Mutating an antibody Fv against a DUF1573 protein

The target is a DUF1573 domain-containing protein from Flavobacteriaceae.

Target sequence: MKNFFAIMMFVFAGVAMNAQANMKFDTDVVDYGTIIQNADGVRTFKVTNTGNEDLIIKDIKSTCGCTVPQKPKGPIAPGATAEIKVKYDTKRLGPIRKTITVYANTENSPYPLKIKGMINKE

Starting Fv, numbered sequentially along each chain: VH: EVQLVESGGGLVQPDGSLRLSCAVSGYSLDEFVEWNWIRQAPGKGLEWVASVDSDEDRDYNPSVKGRITISRDDSKNTFYLQMNSLRAEDTAVYYCARHDAISFSNGLGVWGQGTLVTVSS VL: DIQLTQSPSSLSASVGDRVTITCRASQSIDAFGISRLNWYQQKPGKAPKLLIYAADYLESGVPSRFSGSGSGTDFTLTISSLQPEDFATYYCQQDYDYPFTFGQGTKVEIK

Predicted complex (target, then binder):
């Protein structure tokens, strides 16, 4: 009884002092490859909360109106995975090279993501 | 506080050239935003002209493509509109504006005061 | 190109009136359930001022009597109780697709 309470007290104190959400992405870069004009422009980034608090994505910013991100709905529980969607305007010919920045309640915020690719006429 | 100040407007003859400047203070050009030029002919509505983003990608209104170039100089925290082969229909007040992040679509949230360009013979 | 058509082109209203301005897009301007439609106020000799972004989000520092609504192709700016300082021309604008486009404007006169 006493040893169990003492062990729980040390573990609880350590965990409580270090409670934190964290973003871990499967990849920081999504490649559209070479696609034709007006092809499907939606891609996803997968993020896992590797912390012990709920991950809250506050905002996701892109560098232009040609690239529209969507944040996941609601908090992301510890250990859970969610999707961040991005839509690129595939009417635009030529190279894709854009930055999307994720703002969250984590120490690694702001977090930069990249999309790349090439859009050819057809 | 972010401020945008246009300069370089004035009277120019048809087929002439002019360079507009937008000096930015209180914010870095290389942040995750889009820098825009918007124009308004006297007594008319607003027309988007061009934009440049932090990835140096550039977009132009088809009405001005091939005659107008947007550029930026991060060392001066300034972006520019180079206008060539000017026509009477290019007569307008030219505003520079910042378009913030797209996820919430903050719109054109910060504007300069405008600079008048008059194209006349 | 996405055309935006505002209605009416002009209106007169009294202080305290509810004013409604509409903007119709030639195609849907929704991305991921967010309508890419912004509203601006412009007073004579001044730069435009952002009022509403993403159809219904109020810009910081804008009075709460301004509100936006709509989705897809049909959007509305509402002034719930018109004030004397609301004399202006109002523009809708889409940032869904290049070229970005504005409506033709609605002039609001106090009478």
């Amino acid at each position: 009884m006493k040893n169990f309470f003492a062990i729980m007290m040390f573990v609880f104190a350590g965990v409580a002092m270090n409670a934190q959400a964290n973003m871990k992405f499967d990849t920081d870069v999504v490649d559209y490859g070479t696609i034709i004009q007006n092809a499907d422009g939606v891609r996803t980034f997968k993020v896992t909360n590797t912390g012990n608090e709920d991950l809250i994505i506050k905002d996701i910013k892109s560098t232009c109106g040609c690239t529209v991100p969507q944040k996941p709905k609601g908090p992301i529980a510890p250990g859970a995975t969610a999707e961040i969607k991005v839509k690129y305007d595939t009417k635009r010919l030529g190279p894709i090279r854009k930055t999307i920045t994720v703002y969250a309640n984590t120490e690694n915020s702001p977090y930069p993501l990249k999309i790349k690719g090439m859009i050819n006429k057809e | 506080e972010v401020q945008l100040v246009e300069s370089g407007g004035g009277l120019v003859q048809p087929d002439g050239s002019l360079r507009l400047s937008c000096a930015v203070s209180g914010y870095s050009l290389d942040e995750f935003v889009e820098w825009n030029w918007i124009r308004q002919a006297p007594g008319k509505g607003l027309e988007w002209v061009a934009s440049v983003d932090s990835d140096e990608d550039r977009d132009y209104n088809p009405s001005v493509k091939g005659r107008i170039t947007i550029s930026r100089d991060d060392s001066k925290n300034t972006f520019y509109l180079q206008m060539n082969s000017l026509r009477a229909e290019d007569t307008a007040v030219y505003y520079c504006a910042r378009h913030d992040a797209i996820s919430f679509s903050n719109g054109l949230g910060v504007w300069g005061q405008g600079t008048l360009v008059t194209v006349s013979s | 190109d996405i055309q935006l058509t505002q209605s009416p082109s002009s209106l007169s209203a009294s202080v305290g009136d509810r004013v409604t301005i509409t903007c119709r897009a030639s195609q849907s301007i929704d991305a991921f359930g967010i309508s890419r439609l912004n509203w601006y106020q412009q007073k004579p000799g001044k730069a435009p001022k952002l009022l509403i972004y993403a159809a219904d989000y109020l810009e910081s520092g804008v009075p709460s009597r301004f509100s936006g609504s709509g989705s897809g192709t049909d959007f509305t700016l509402t002034i719930s109780s018109l004030q004397p300082e609301d004399f202006a021309t109002y523009y809708c604008q889409q940032d869904y697709d290049y070229p970005f486009t504005f409506g033709q404007g609605t002039k609001v006169e106090i009478k």

The structures and binding effects described here, however plausible, are computed rather than measured.

Is heavy F32M/light A31V tolerated without loss of affinity? Yes, predicted affinity even improves greatly, and this mutant becomes the running best. In CDR-H1, heavy Met32 keeps the phenylalanine's contact with target Thr99 and trades Thr101 for Ser62 and Thr63. In CDR-L1, the larger light Val31 reaches target Lys87 as well as Val68. Fuller packing may explain the gain, but neither mutation can be credited alone.

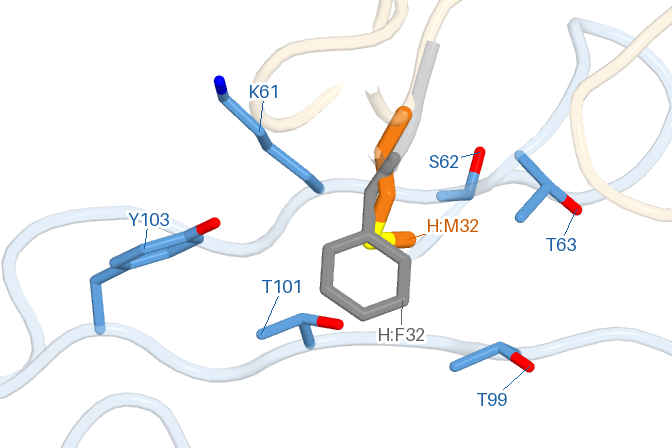
Heavy F32M near target Ser62, Thr63, Thr99 and Thr101, with the old side chain gray, the new one orange and the target blue. Here and below, any dashes link polar atoms that lie close in one sampled model; the text goes by what most predictions agree on, which may be fewer bonds.

Would ordering heavy A101E/light D97S give me a better binder than I have now? Yes, it is predicted to bind better, and both mutations are kept. In CDR-L3, light Ser97 gives up a salt bridge to target Lys91 but replaces a like-charge encounter with Asp89 by a hydrogen bond, plausibly relieving repulsion. Light Asp1 takes over the bridge. In CDR-H3, heavy Glu101 loses alanine's contacts with target Ser62 and Cys64, only grazing Lys61 and Ser62.

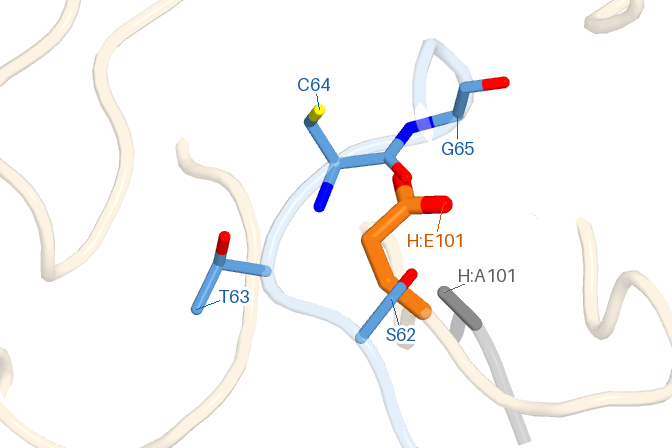
Heavy A101E near target Ser62 and Cys64.

What is the predicted binding consequence of heavy D57L/light F32L? Decline, and a large one. In the running best, heavy Asp57 of CDR-H2 pairs with target Arg92, Arg97 and Lys98, while light Phe32 of CDR-L1 nestles among target Val42, Val68, Pro69, Gln70, Lys85, Val86 and Lys87. The leucines supply neither charge nor ring, and the mutant cannot be placed reliably on the target.

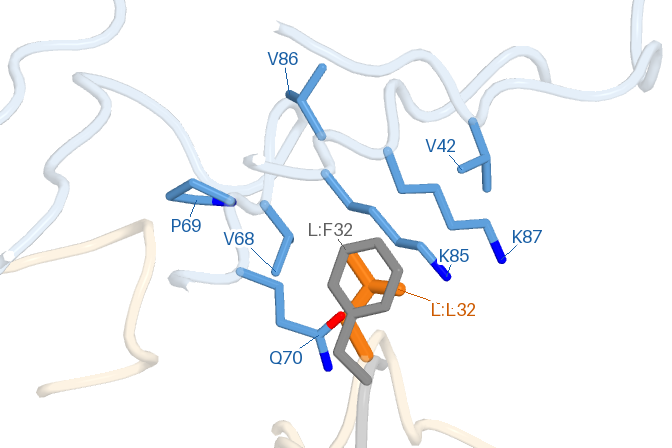
Light F32L among target Val42, Val68, Pro69 and Val86.

What verdict would you give heavy R58K/light Y98P? Unfavourable; predicted binding goes down. Heavy position 58 in CDR-H2 merely brushes target Arg92 either way. Light Pro98 in CDR-L3 keeps the backbone hydrogen bond to target Lys91 but loses tyrosine's packing against Cys66. Heavy Asp57 also loses its bridge to target Arg97, and either loss could contribute.

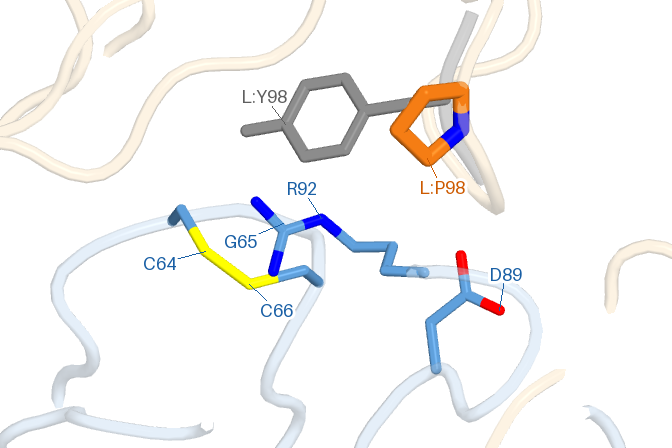
Light Y98P near target Cys66 and Arg92.

Can the Fv take heavy M32Q/light V31E without losing affinity? No, modelled affinity falls. Heavy Gln32 leaves target Thr101 and hydrogen-bonds to the Thr99 backbone. Light Glu31 adds a salt bridge to target Lys87, while light Asp1 loses its bridge to Lys91. The new polar contacts may not repay the cost of shedding water.

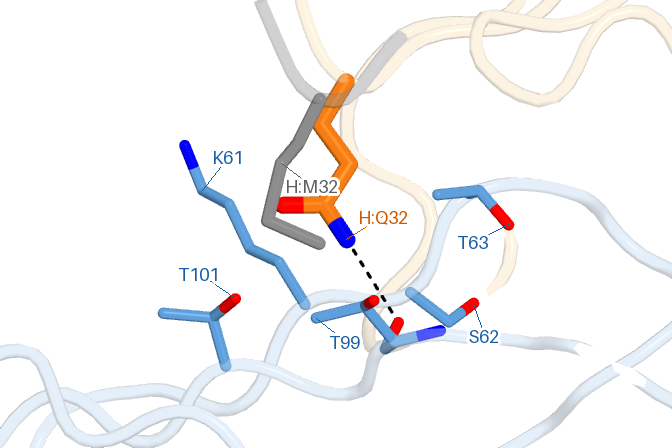
Heavy M32Q near target Lys61, Thr99 and Thr101.

Would heavy D53Y/light S97H give me a better binder? No, the prediction is a roughly equivalent one, so the running best stands. In CDR-H2, heavy Tyr53 rests against target Cys64 instead of Thr63, and the salt bridge to Lys98 passes to heavy Asp55. Light His97 exchanges serine's hydrogen bond for packing against target Asp89 and Lys91. These trades may cancel.

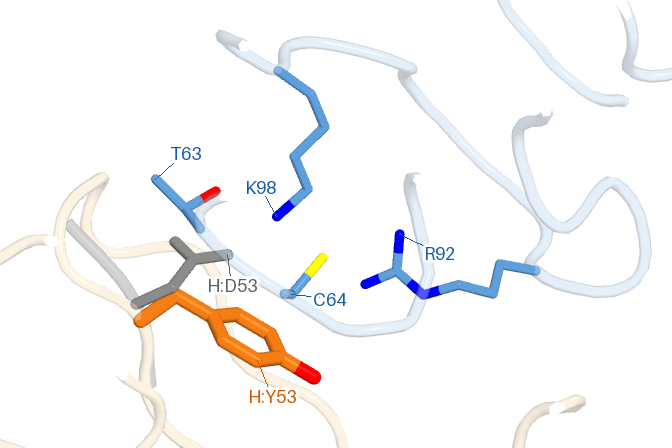
Heavy D53Y near target Thr63, Cys64 and Lys98.

Which word describes binding after heavy D55G/light F32Y? Decline, predicted to be steep. Glycine removes the CDR-H2 side chain that hydrogen-bonds to target Thr63 and Thr99, while tyrosine adds a hydroxyl to the closely surrounded ring of light Phe32. No trustworthy complex emerges to show which matters more.

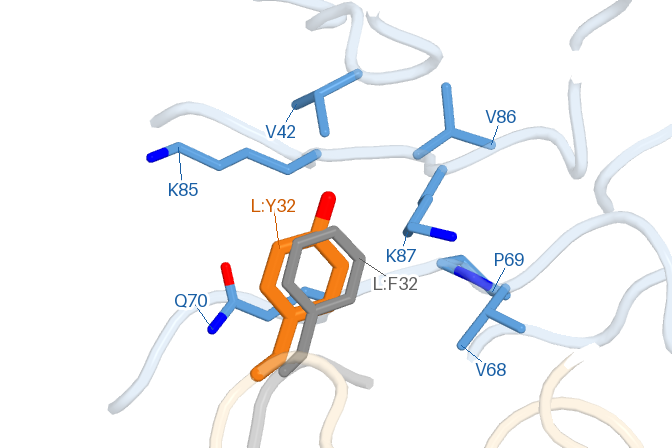
Light F32Y among target Val42, Val68, Gln70 and Lys85.

How would you judge heavy D55Y/light F32L? Very unfavourable; computed binding drops sharply. A bulky ring replaces the small acid beside target Thr63 and Thr99, and the light chain again loses its flat aromatic surface against target Val68 and Pro69. Both could hurt, but the modelled complex is too uncertain to interpret.

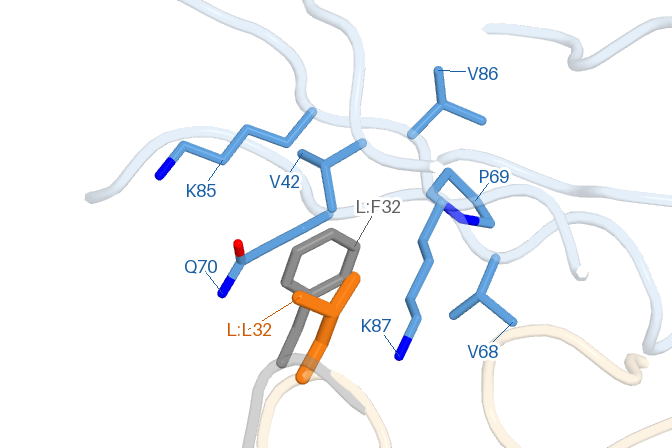
Light F32L among target Val68, Pro69, Val86 and Lys87.

Is heavy D55W/light S97Q tolerated? No, predicted affinity is reduced. Heavy Trp55 still touches target Thr63 and Thr99 but makes none of aspartate's hydrogen bonds, and light Gln97 loses serine's bond to target Asp89. Bulk seems a poor substitute for well-placed polar groups.

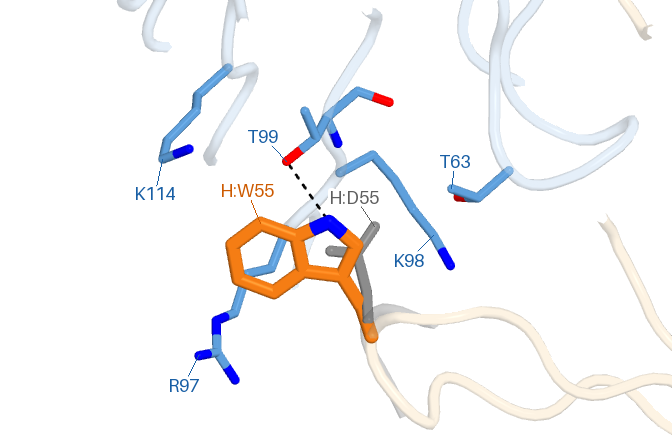
Heavy D55W near target Thr63, Lys98 and Thr99.

Would ordering heavy M32F/D55E improve on what I have? Yes, a better binder is predicted, and it becomes the running best. Heavy Glu55 preserves the hydrogen bonds to target Thr63 and Thr99 and adds a salt bridge to Lys98, probably through its longer reach. The restored heavy Phe32 keeps target Lys61 and Thr101 but releases Ser62 and Thr99. The gain belongs to the pair.

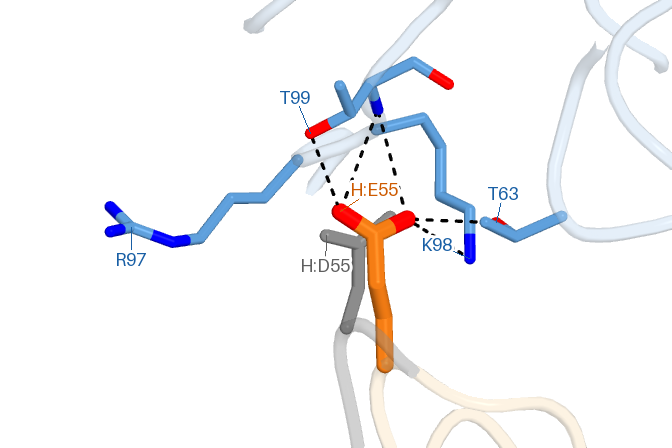
Heavy D55E near target Thr63, Lys98 and Thr99.

What does heavy F32M/N106F do to predicted binding? Decline. Heavy Met32 shifts from target Lys61 and Thr101 to Thr63 and Thr99. Heavy Glu101 also loses the salt bridge it makes with target Lys61 in the running best. Heavy position 106 in CDR-H3 has no lasting target contact in either form, so any effect there is probably indirect.

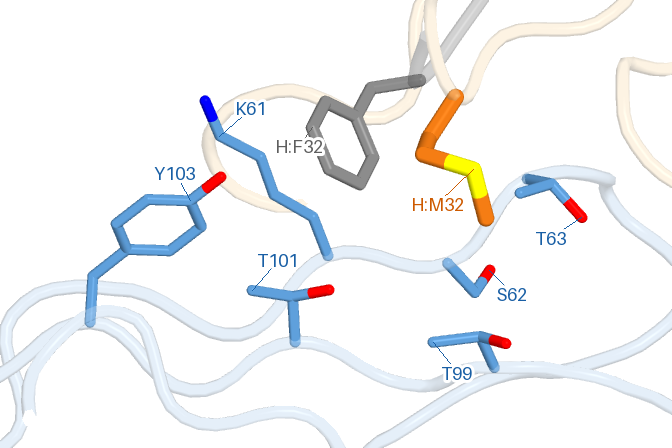
Heavy F32M near target Lys61, Thr63, Thr99 and Thr101.

What is the verdict on heavy F32M/H99L? Unfavourable; binding is expected to weaken. Here heavy Met32 retains target Lys61 and Thr101 and adds Ser62 and Thr63. Heavy Leu99 in CDR-H3 skims target Gly65, where histidine had no stable contact. Light Tyr98 loses its hydrogen bond to that glycine's backbone, and heavy Ser103 leaves target Pro69. The contacts do not single out a cause.

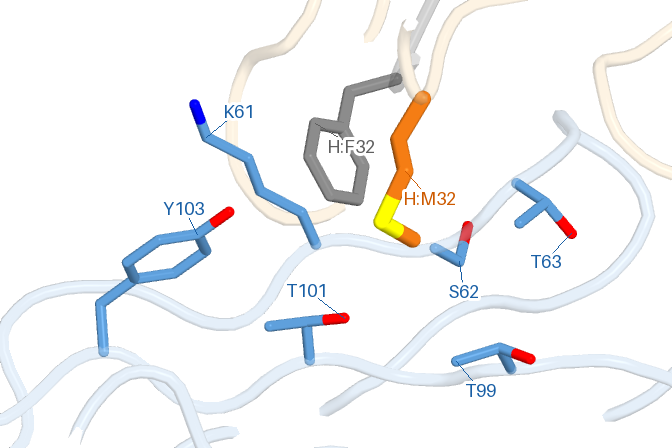
Heavy F32M near target Lys61, Ser62, Thr63 and Thr101.

Does affinity hold up with heavy E101G/light F32W? No, the predicted loss is large. Heavy Gly101 cannot form the salt bridge to target Lys61. Light Trp32 gains a hydrogen bond to the target Val68 backbone but loses Pro69 and Val86, suggesting that the larger ring fits poorly. The salt bridges from heavy Glu55 and light Asp1 also disappear.

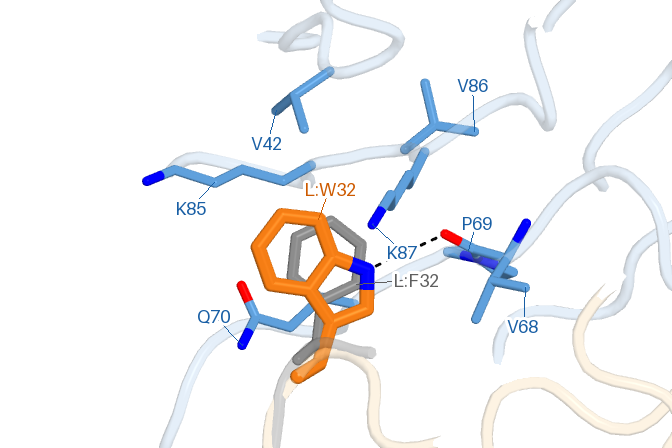
Light F32W among target Val68, Pro69 and Val86.

Would I get a better binder from heavy E55S/E101V? No, a worse one is predicted. Heavy Ser55 loses the bonds to target Thr63, Lys98 and Thr99. Heavy Val101 gains a backbone hydrogen bond with target Ser62 and touches Cys64 and Gly65, but abandons Lys61. The new contacts apparently do not make up for removing both acids.

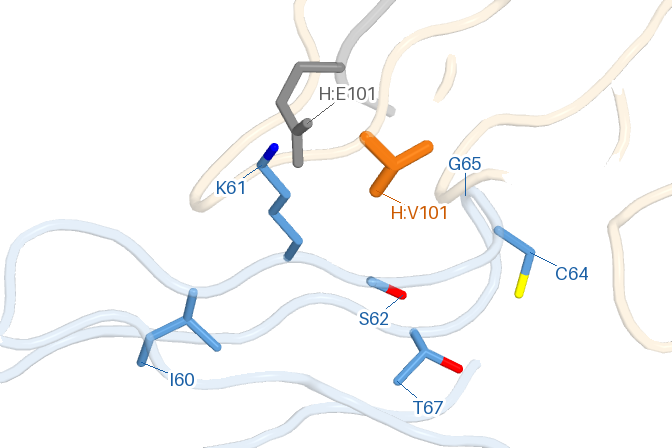
Heavy E101V near target Lys61, Ser62, Cys64 and Gly65.

The best design overall carries heavy D55E/A101E and light A31V/D97S, with heavy Phe32 restored. It is predicted to bind far better than the starting Fv, and its interface is modelled with confidence.

Final sequence: VH: EVQLVESGGGLVQPDGSLRLSCAVSGYSLDEFVEWNWIRQAPGKGLEWVASVDSEEDRDYNPSVKGRITISRDDSKNTFYLQMNSLRAEDTAVYYCARHDEISFSNGLGVWGQGTLVTVSS VL: DIQLTQSPSSLSASVGDRVTITCRASQSIDVFGISRLNWYQQKPGKAPKLLIYAADYLESGVPSRFSGSGSGTDFTLTISSLQPEDFATYYCQQDYSYPFTFGQGTKVEIK

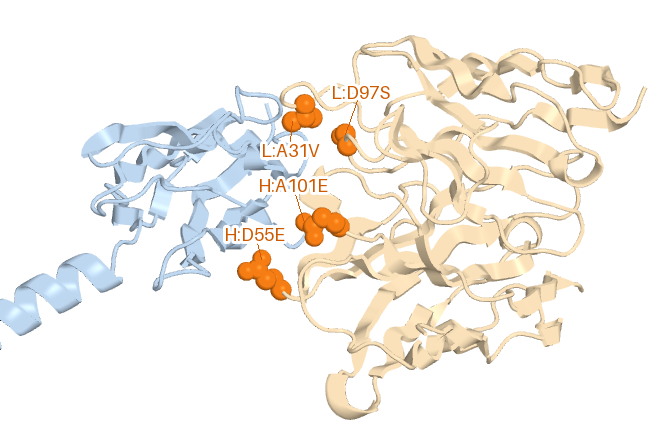
The final complex, with the target pale blue, the binder pale orange and side chains that differ from the start as orange spheres.

Against this target, the predictions favour acids facing its basic residues: heavy Asp53, Glu55 and Asp57 around target Lys98, heavy Asp59 at Arg92, and heavy Glu101 at Lys61. Heavy position 55 should also hydrogen-bond to target Thr63 and Thr99. Beside target Asp89, they favour a neutral residue at light position 97, such as serine. For packing, they favour light Phe32 in the patch around target Val68, Pro69 and Val86, light Val31 beside it, light Tyr98 against target Cys66, and heavy Phe32 against target Lys61 and Thr101.

The predictions argue most strongly against replacing light Phe32, since every mutant doing so fares far worse. They also discourage removing the acid at heavy position 55 or putting proline at light position 98. Because the mutations all come in pairs, each single-position preference remains an inference.